Student: The target is an arthropod sorbitol dehydrogenase: MAEDNITAVLYKAQDMRLEQRPIPSPGTGEVLIRIRSVGICGSDVHYWWKGRTGRFVVEAPIVLGHESSGEIVQCGPGVKHLKPGDRVAIEPGVPCRTCEHCKIGRYNICTDVQFCATPPVDGTLTRYYIHPADFCFK

The starting minibinder is: QFDVDFSSDEKTQYIDFFDPKTGKLVMRMAQDKETGVLVMPPANINPEDEIKKAPKGQTLFNEDVKKYFQ

Tutor: Nothing here is measured; every structure and outcome is a computed prediction.

Student: Binder Thr59 grazes target Gln14 and Met16, while Phe61 rests on Gln14, Trp48 and Trp49. Is p.Thr59Asn with p.Phe61Met a gain-of-affinity change?

Tutor: Yes, predicted affinity improves, making this the current lead. Asn59 hydrogen-bonds to target Trp48 and the Met16 backbone; Met61 keeps both tryptophans and reaches Val45. An amide anchor beside flexible packing probably suits this patch, though either mutation could be responsible.

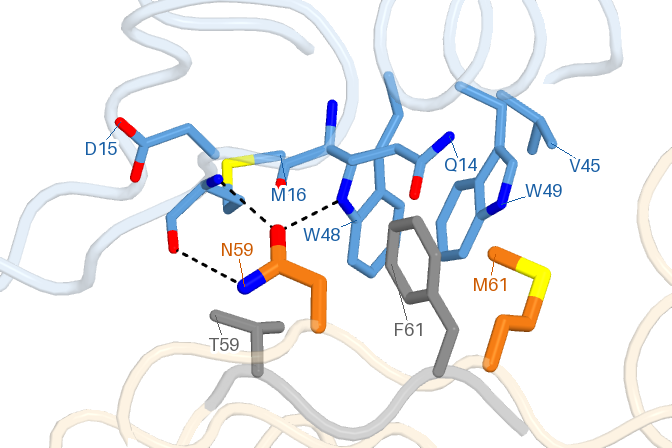
Binder p.Thr59Asn and p.Phe61Met near target Met16, Trp48 and Trp49, with old side chains gray, new ones orange and target residues blue. Throughout, dashed lines are the polar contacts of just the one model drawn; the text counts only contacts that most of the models share.

Student: Gln31 touches target Arg17 and bonds to Leu18's backbone; Phe69 contacts Ile40, Cys41, Gly42 and Val45. Would p.Gln31Ile with p.Phe69Tyr outcompete the current lead?

Tutor: No, it is predicted to lose badly, with no reliable docking. Isoleucine's side chain cannot hydrogen-bond, and tyrosine brings a hydroxyl to a greasy patch; either might matter.

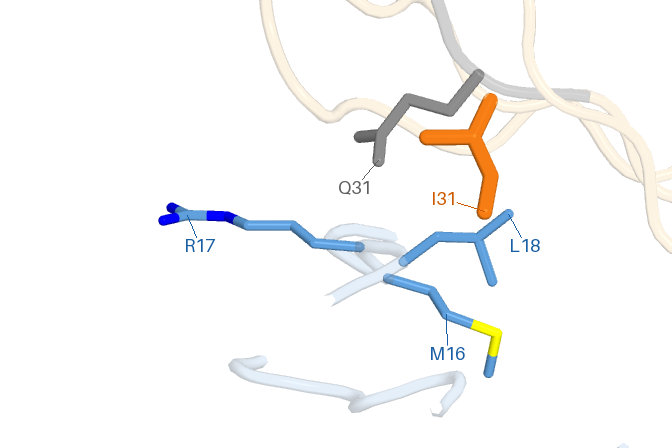
Binder p.Gln31Ile beside target Arg17 and Leu18.

Student: Phe2 pairs backbones with target Val38; Tyr14 skims Ile6 and Leu18. After p.Phe2Tyr and p.Tyr14Thr, is binding more or less avid?

Tutor: Less avid, the prediction suggests. Both positions keep their contacts. Packing shifts elsewhere, with binder Leu38 leaving target Trp48, but the cause is unclear.

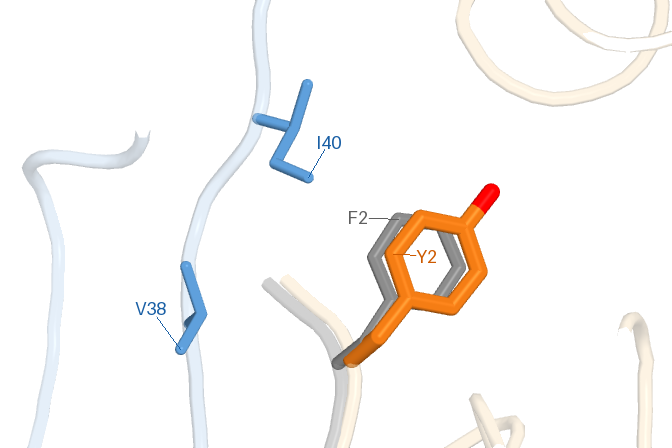
Binder p.Phe2Tyr beside target Val38 and Ile40.

Student: Phe17 lies against target Ile40 and Leu125. Is binding gained or reduced with p.Phe17Leu plus p.Phe2Lys, at that backbone pairing?

Tutor: Sharply reduced in the model, which finds no dependable pose. Leucine may be too small to span those hydrophobic residues, or lysine's charge may be unwelcome.

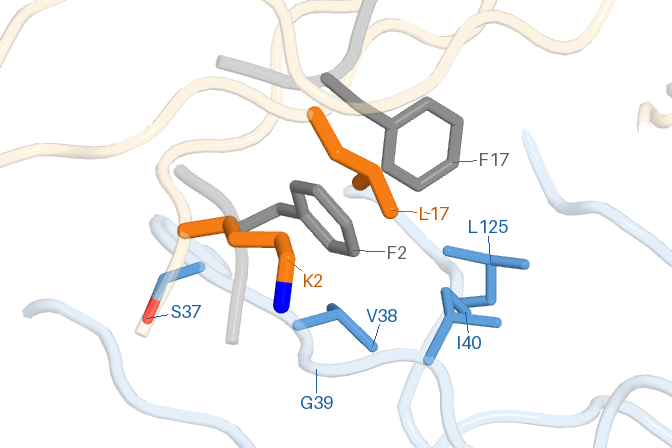
Binder p.Phe2Lys and p.Phe17Leu near target Val38, Ile40 and Leu125.

Student: Asp3 brushes target Arg36 and Ser37; Leu38 nestles against Met16, Arg17, Leu18 and Trp48. Does p.Asp3Tyr with p.Leu38Trp bind more tightly than the current lead?

Tutor: No, far less tightly by prediction, and its placement is uncertain. Tryptophan may overfill the space leucine occupies.

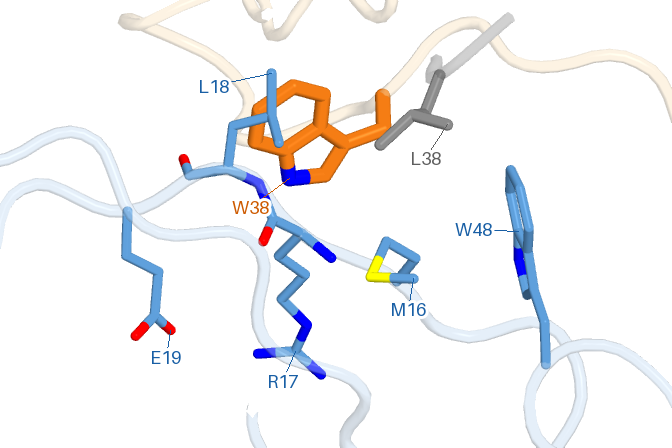
Binder p.Leu38Trp near target Met16, Leu18 and Trp48, with the variant overlaid on the earlier pose.

Student: Back to Phe2, by target Val38, and Phe69, on the Ile40 patch. Does p.Phe2Tyr with p.Phe69Leu raise affinity?

Tutor: No, computed affinity falls. Tyr2 adds contact with target Ile40, while Leu69 keeps Val45 but moves to His46 and Trp49, losing the Gly42 backbone bond. The ring may help seat this binder helix, although Tyr2 shares the suspicion.

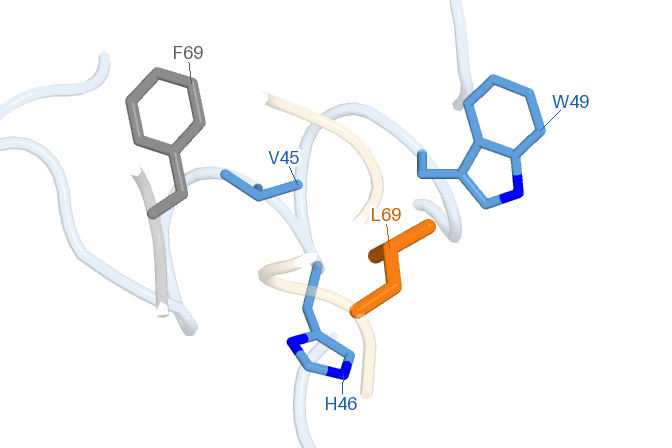
Binder p.Phe69Leu near target Val45, His46 and Trp49, with the old binder overlaid on the new pose.

Student: Would p.Leu38Ile with p.Phe69Asp, changing the contacts at target Met16 and Ile40, outcompete the current lead?

Tutor: No, it is expected to lose heavily, with no trustworthy pose. Burying aspartate against hydrophobic residues is probably costly, and isoleucine's different branching may also fit poorly.

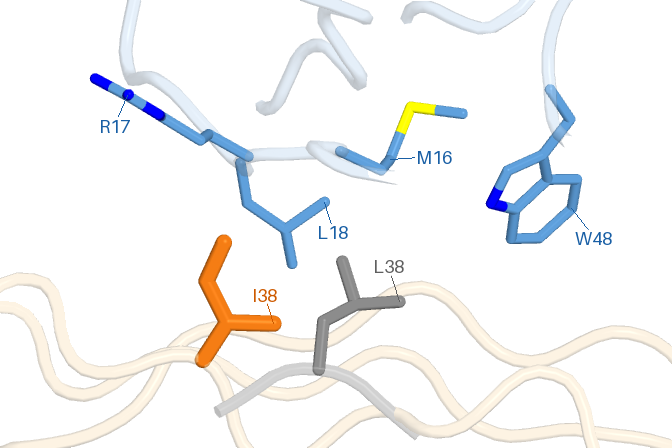
Binder p.Leu38Ile beside target Met16, Leu18 and Trp48.

Student: Asp3 again barely meets the target, while Leu38 reaches from Met16 to Trp48. After p.Asp3Thr and p.Leu38Tyr, is binding more or less avid?

Tutor: Much less avid in the model. Thr3 stays peripheral; Tyr38 retains target Met16 and Leu18 but loses Arg17 and Trp48. Every replacement of Leu38 so far accompanies a large drop, suggesting its shape matters, though none is tested alone.

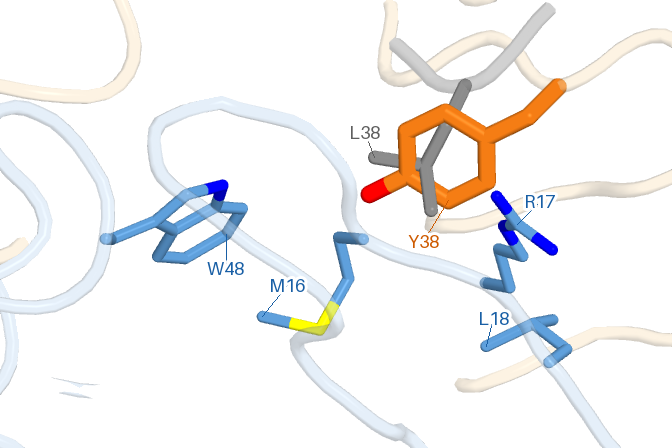
Binder p.Leu38Tyr among target Met16, Arg17, Leu18 and Trp48.

Student: Gln31 lies along target Arg17 and Leu18; Pro41 has no lasting contact. Is binding gained or reduced with p.Gln31Arg and p.Pro41Val?

Tutor: Gained, by prediction, and this becomes the current lead. Arg31 keeps the packing without the bond to Leu18, Val41 stays off the target, and binder Asn59 adds a bond to target Asp15's backbone. These contacts do not clearly explain the gain.

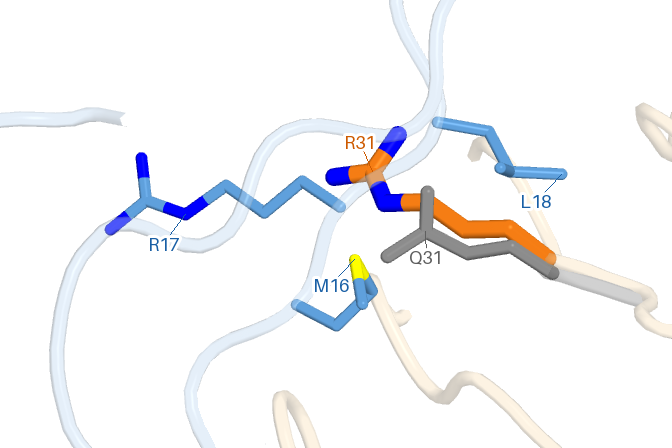
Binder p.Gln31Arg beside target Arg17 and Leu18.

Student: Asn59 now bonds to target Asp15, Met16 and Trp48; Met61 covers Val45, Trp48 and Trp49. Does p.Asn59Ser with p.Met61Phe bind more tightly?

Tutor: No, it is modelled as far weaker. Ser59 bonds only to target Gln14's backbone, and Phe61 loses Val45. Serine, like the original threonine, seems unable to reproduce asparagine's network, but position 61 changes too.

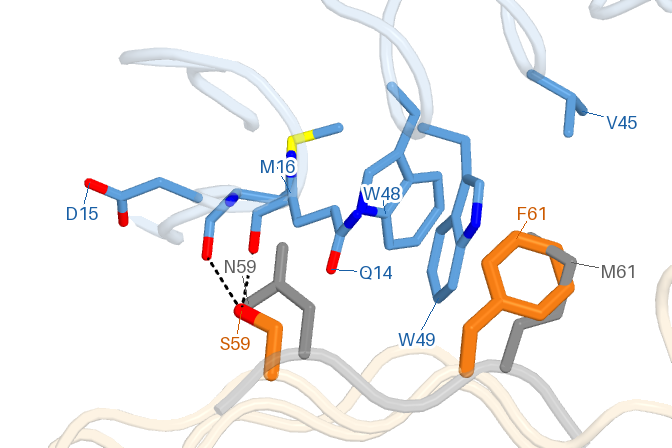
Binder p.Asn59Ser and p.Met61Phe near target Gln14, Met16, Val45 and Trp48.

Student: Phe6 sits against target Ile6, Leu125, Thr126 and Arg127; Ser8 grazes Ile6 and Gln20. Is p.Phe6Leu with p.Ser8His a gain-of-affinity change?

Tutor: No, predicted affinity drops steeply. His8 packs against target Ile6, but Leu6 loses its packing with Thr126 and Arg127, and binder Phe17 loses Ile40 and Leu125. Leucine may underfill the site.

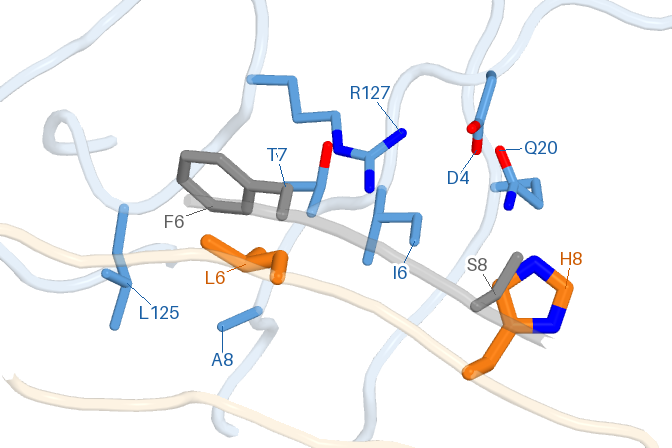
Binder p.Phe6Leu and p.Ser8His near target Ile6, Leu125 and Arg127.

Student: Would p.Phe6Leu at that same site, with p.Arg31Lys beside target Arg17 and Leu18, outcompete the current lead?

Tutor: No, it is predicted to trail far behind. Lys31 forms a salt bridge with target Asp15, but binder Asn59 lets go of that residue, and Leu6 no longer packs on Leu125, Thr126 or Arg127. The shared leucine is the likelier culprit.

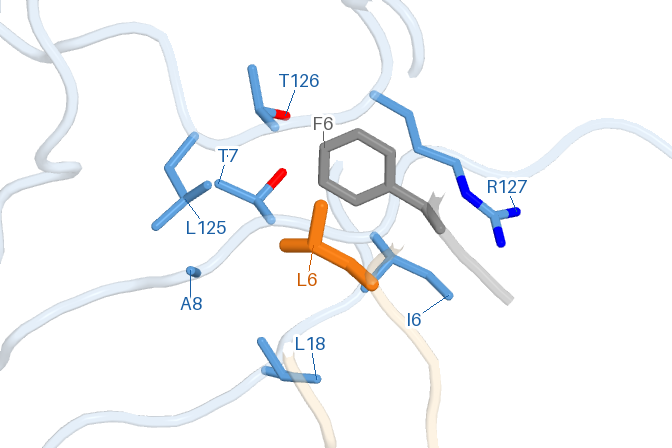
Binder p.Phe6Leu near target Ile6, Ala8, Leu125 and Arg127.

Student: Val4 pairs backbones with target Arg36 and touches Ser37 and Val38; Phe17 bridges Ile40 and Leu125. After p.Val4Phe and p.Phe17Ile, is binding more or less avid?

Tutor: Far less avid, the model suggests, with no convincing arrangement. A ring at 4 may crowd the paired strands, while position 17 again loses reach.

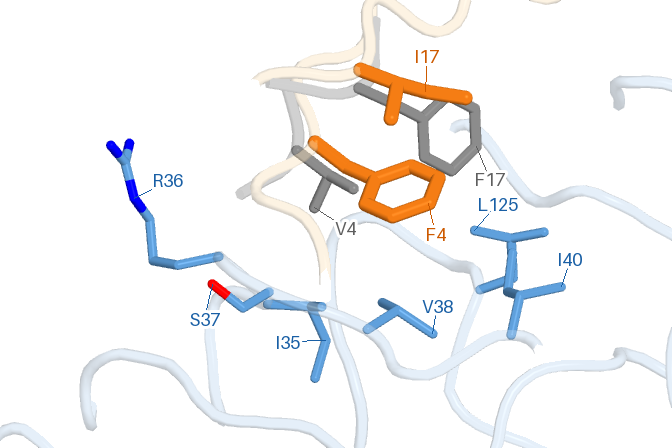
Binder p.Val4Phe and p.Phe17Ile near target Arg36, Val38, Ile40 and Leu125.

Student: Gln13 rests on target Leu18. Is binding gained or reduced with p.Gln13Phe plus p.Val4Asp, at the Arg36 pairing?

Tutor: Greatly reduced in the prediction, and the docking is unreliable. Aspartate favors strands less than valine does and suits target Val38 poorly, though Phe13 could also contribute.

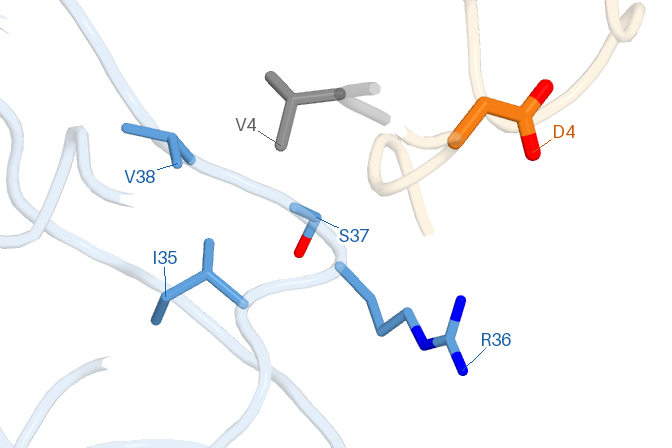
Binder p.Val4Asp near target Arg36 and Val38, with the variant overlaid on the earlier pose.

Student: Ala54, in a loop, makes no steady contact. Does p.Ala54Leu with p.Gln13Met, beside target Leu18, bind more tightly?

Tutor: Yes, more tightly by prediction, so it becomes the current lead. Met13 reaches target Glu19 as well as Leu18, and binder Met40 returns to Trp48. Methionine's flexible, nonpolar chain plausibly fits this surface, though Leu54, still off the target, could help indirectly.

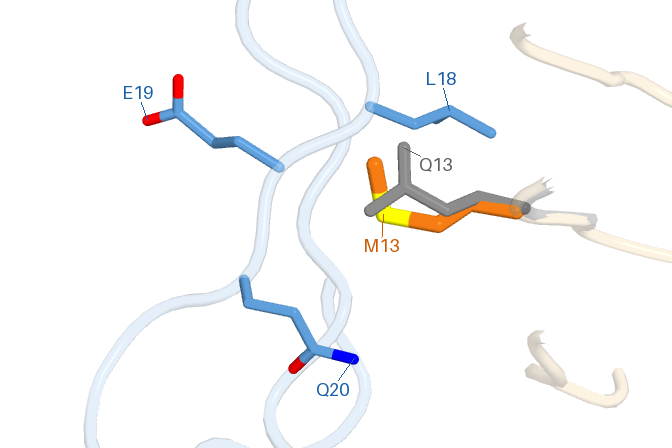
Binder p.Gln13Met beside target Leu18 and Glu19.

Student: Does p.Phe2Met with p.Phe6Tyr, at the target's Val38 pairing and Leu125 site, raise affinity?

Tutor: No, computed affinity is about unchanged, so the current lead stays. Met2 keeps the pairing; Tyr6 gives up target Leu125 but bonds to Thr126's backbone. Keeping a ring may preserve the fit.

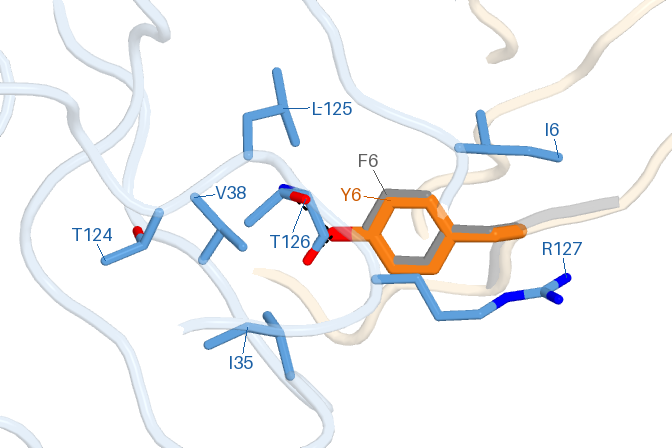
Binder p.Phe6Tyr near target Ile6, Leu125, Thr126 and Arg127.

Student: Gln1 hydrogen-bonds to target Ser37 and the Glu67 backbone, next to Phe2's pairing. Would p.Gln1Phe with p.Phe2Thr outcompete the current lead?

Tutor: No, it is predicted to lose. Thr2 adds a bond to target Val38's backbone, while Phe1 packs on Ser37, Glu67 and Ser68 without glutamine's bonds. This polar spot probably prefers a hydrogen-bonding partner.

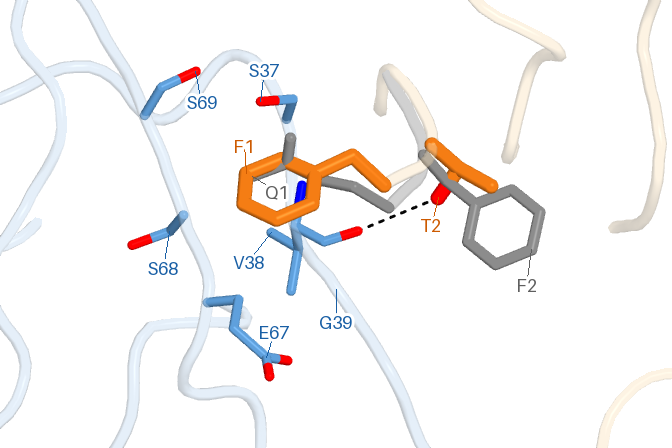
Binder p.Gln1Phe and p.Phe2Thr near target Ser37, Val38 and Glu67.

Student: Which design is best overall?

Tutor: The one carrying p.Gln13Met, p.Gln31Arg, p.Pro41Val, p.Ala54Leu, p.Thr59Asn and p.Phe61Met, with a confident modelled interface and far better predicted binding than the start: QFDVDFSSDEKTMYIDFFDPKTGKLVMRMARDKETGVLVMVPANINPEDEIKKLPKGQNLMNEDVKKYFQ

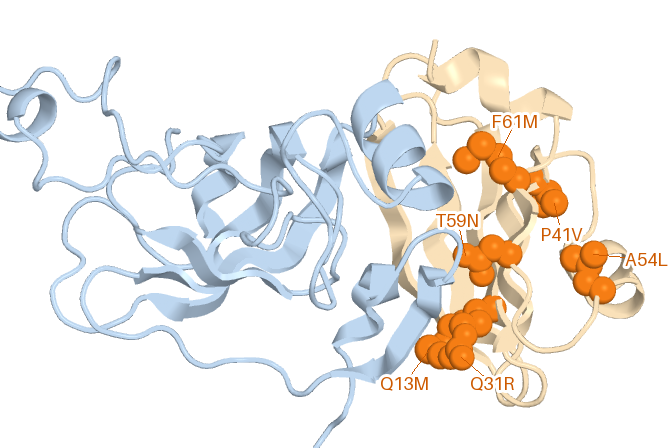
The final complex, with target pale blue, binder pale orange and side chains differing from the start as orange spheres.

Student: What does this target want from a binder?

Tutor: The predictions favor a binder strand paired with target Arg36 and Val38, with polar Gln1 and compact Val4. They favor aromatic rings at binder positions 6, 17 and 69, over the target's Ile6, Leu125, Ile40 and Val45. Along target Met16 to Glu19, they favor Leu38 and the long chains of Met13 and Arg31, despite target Arg17's like charge. Near target Trp48, they favor Asn59's hydrogen bonds beside flexible Met61.

They argue against shrinking those rings, reshaping Leu38, putting bulk at 4, or placing aspartate at 4 or 69. Because every variant pairs mutations, each single-position preference remains an inference.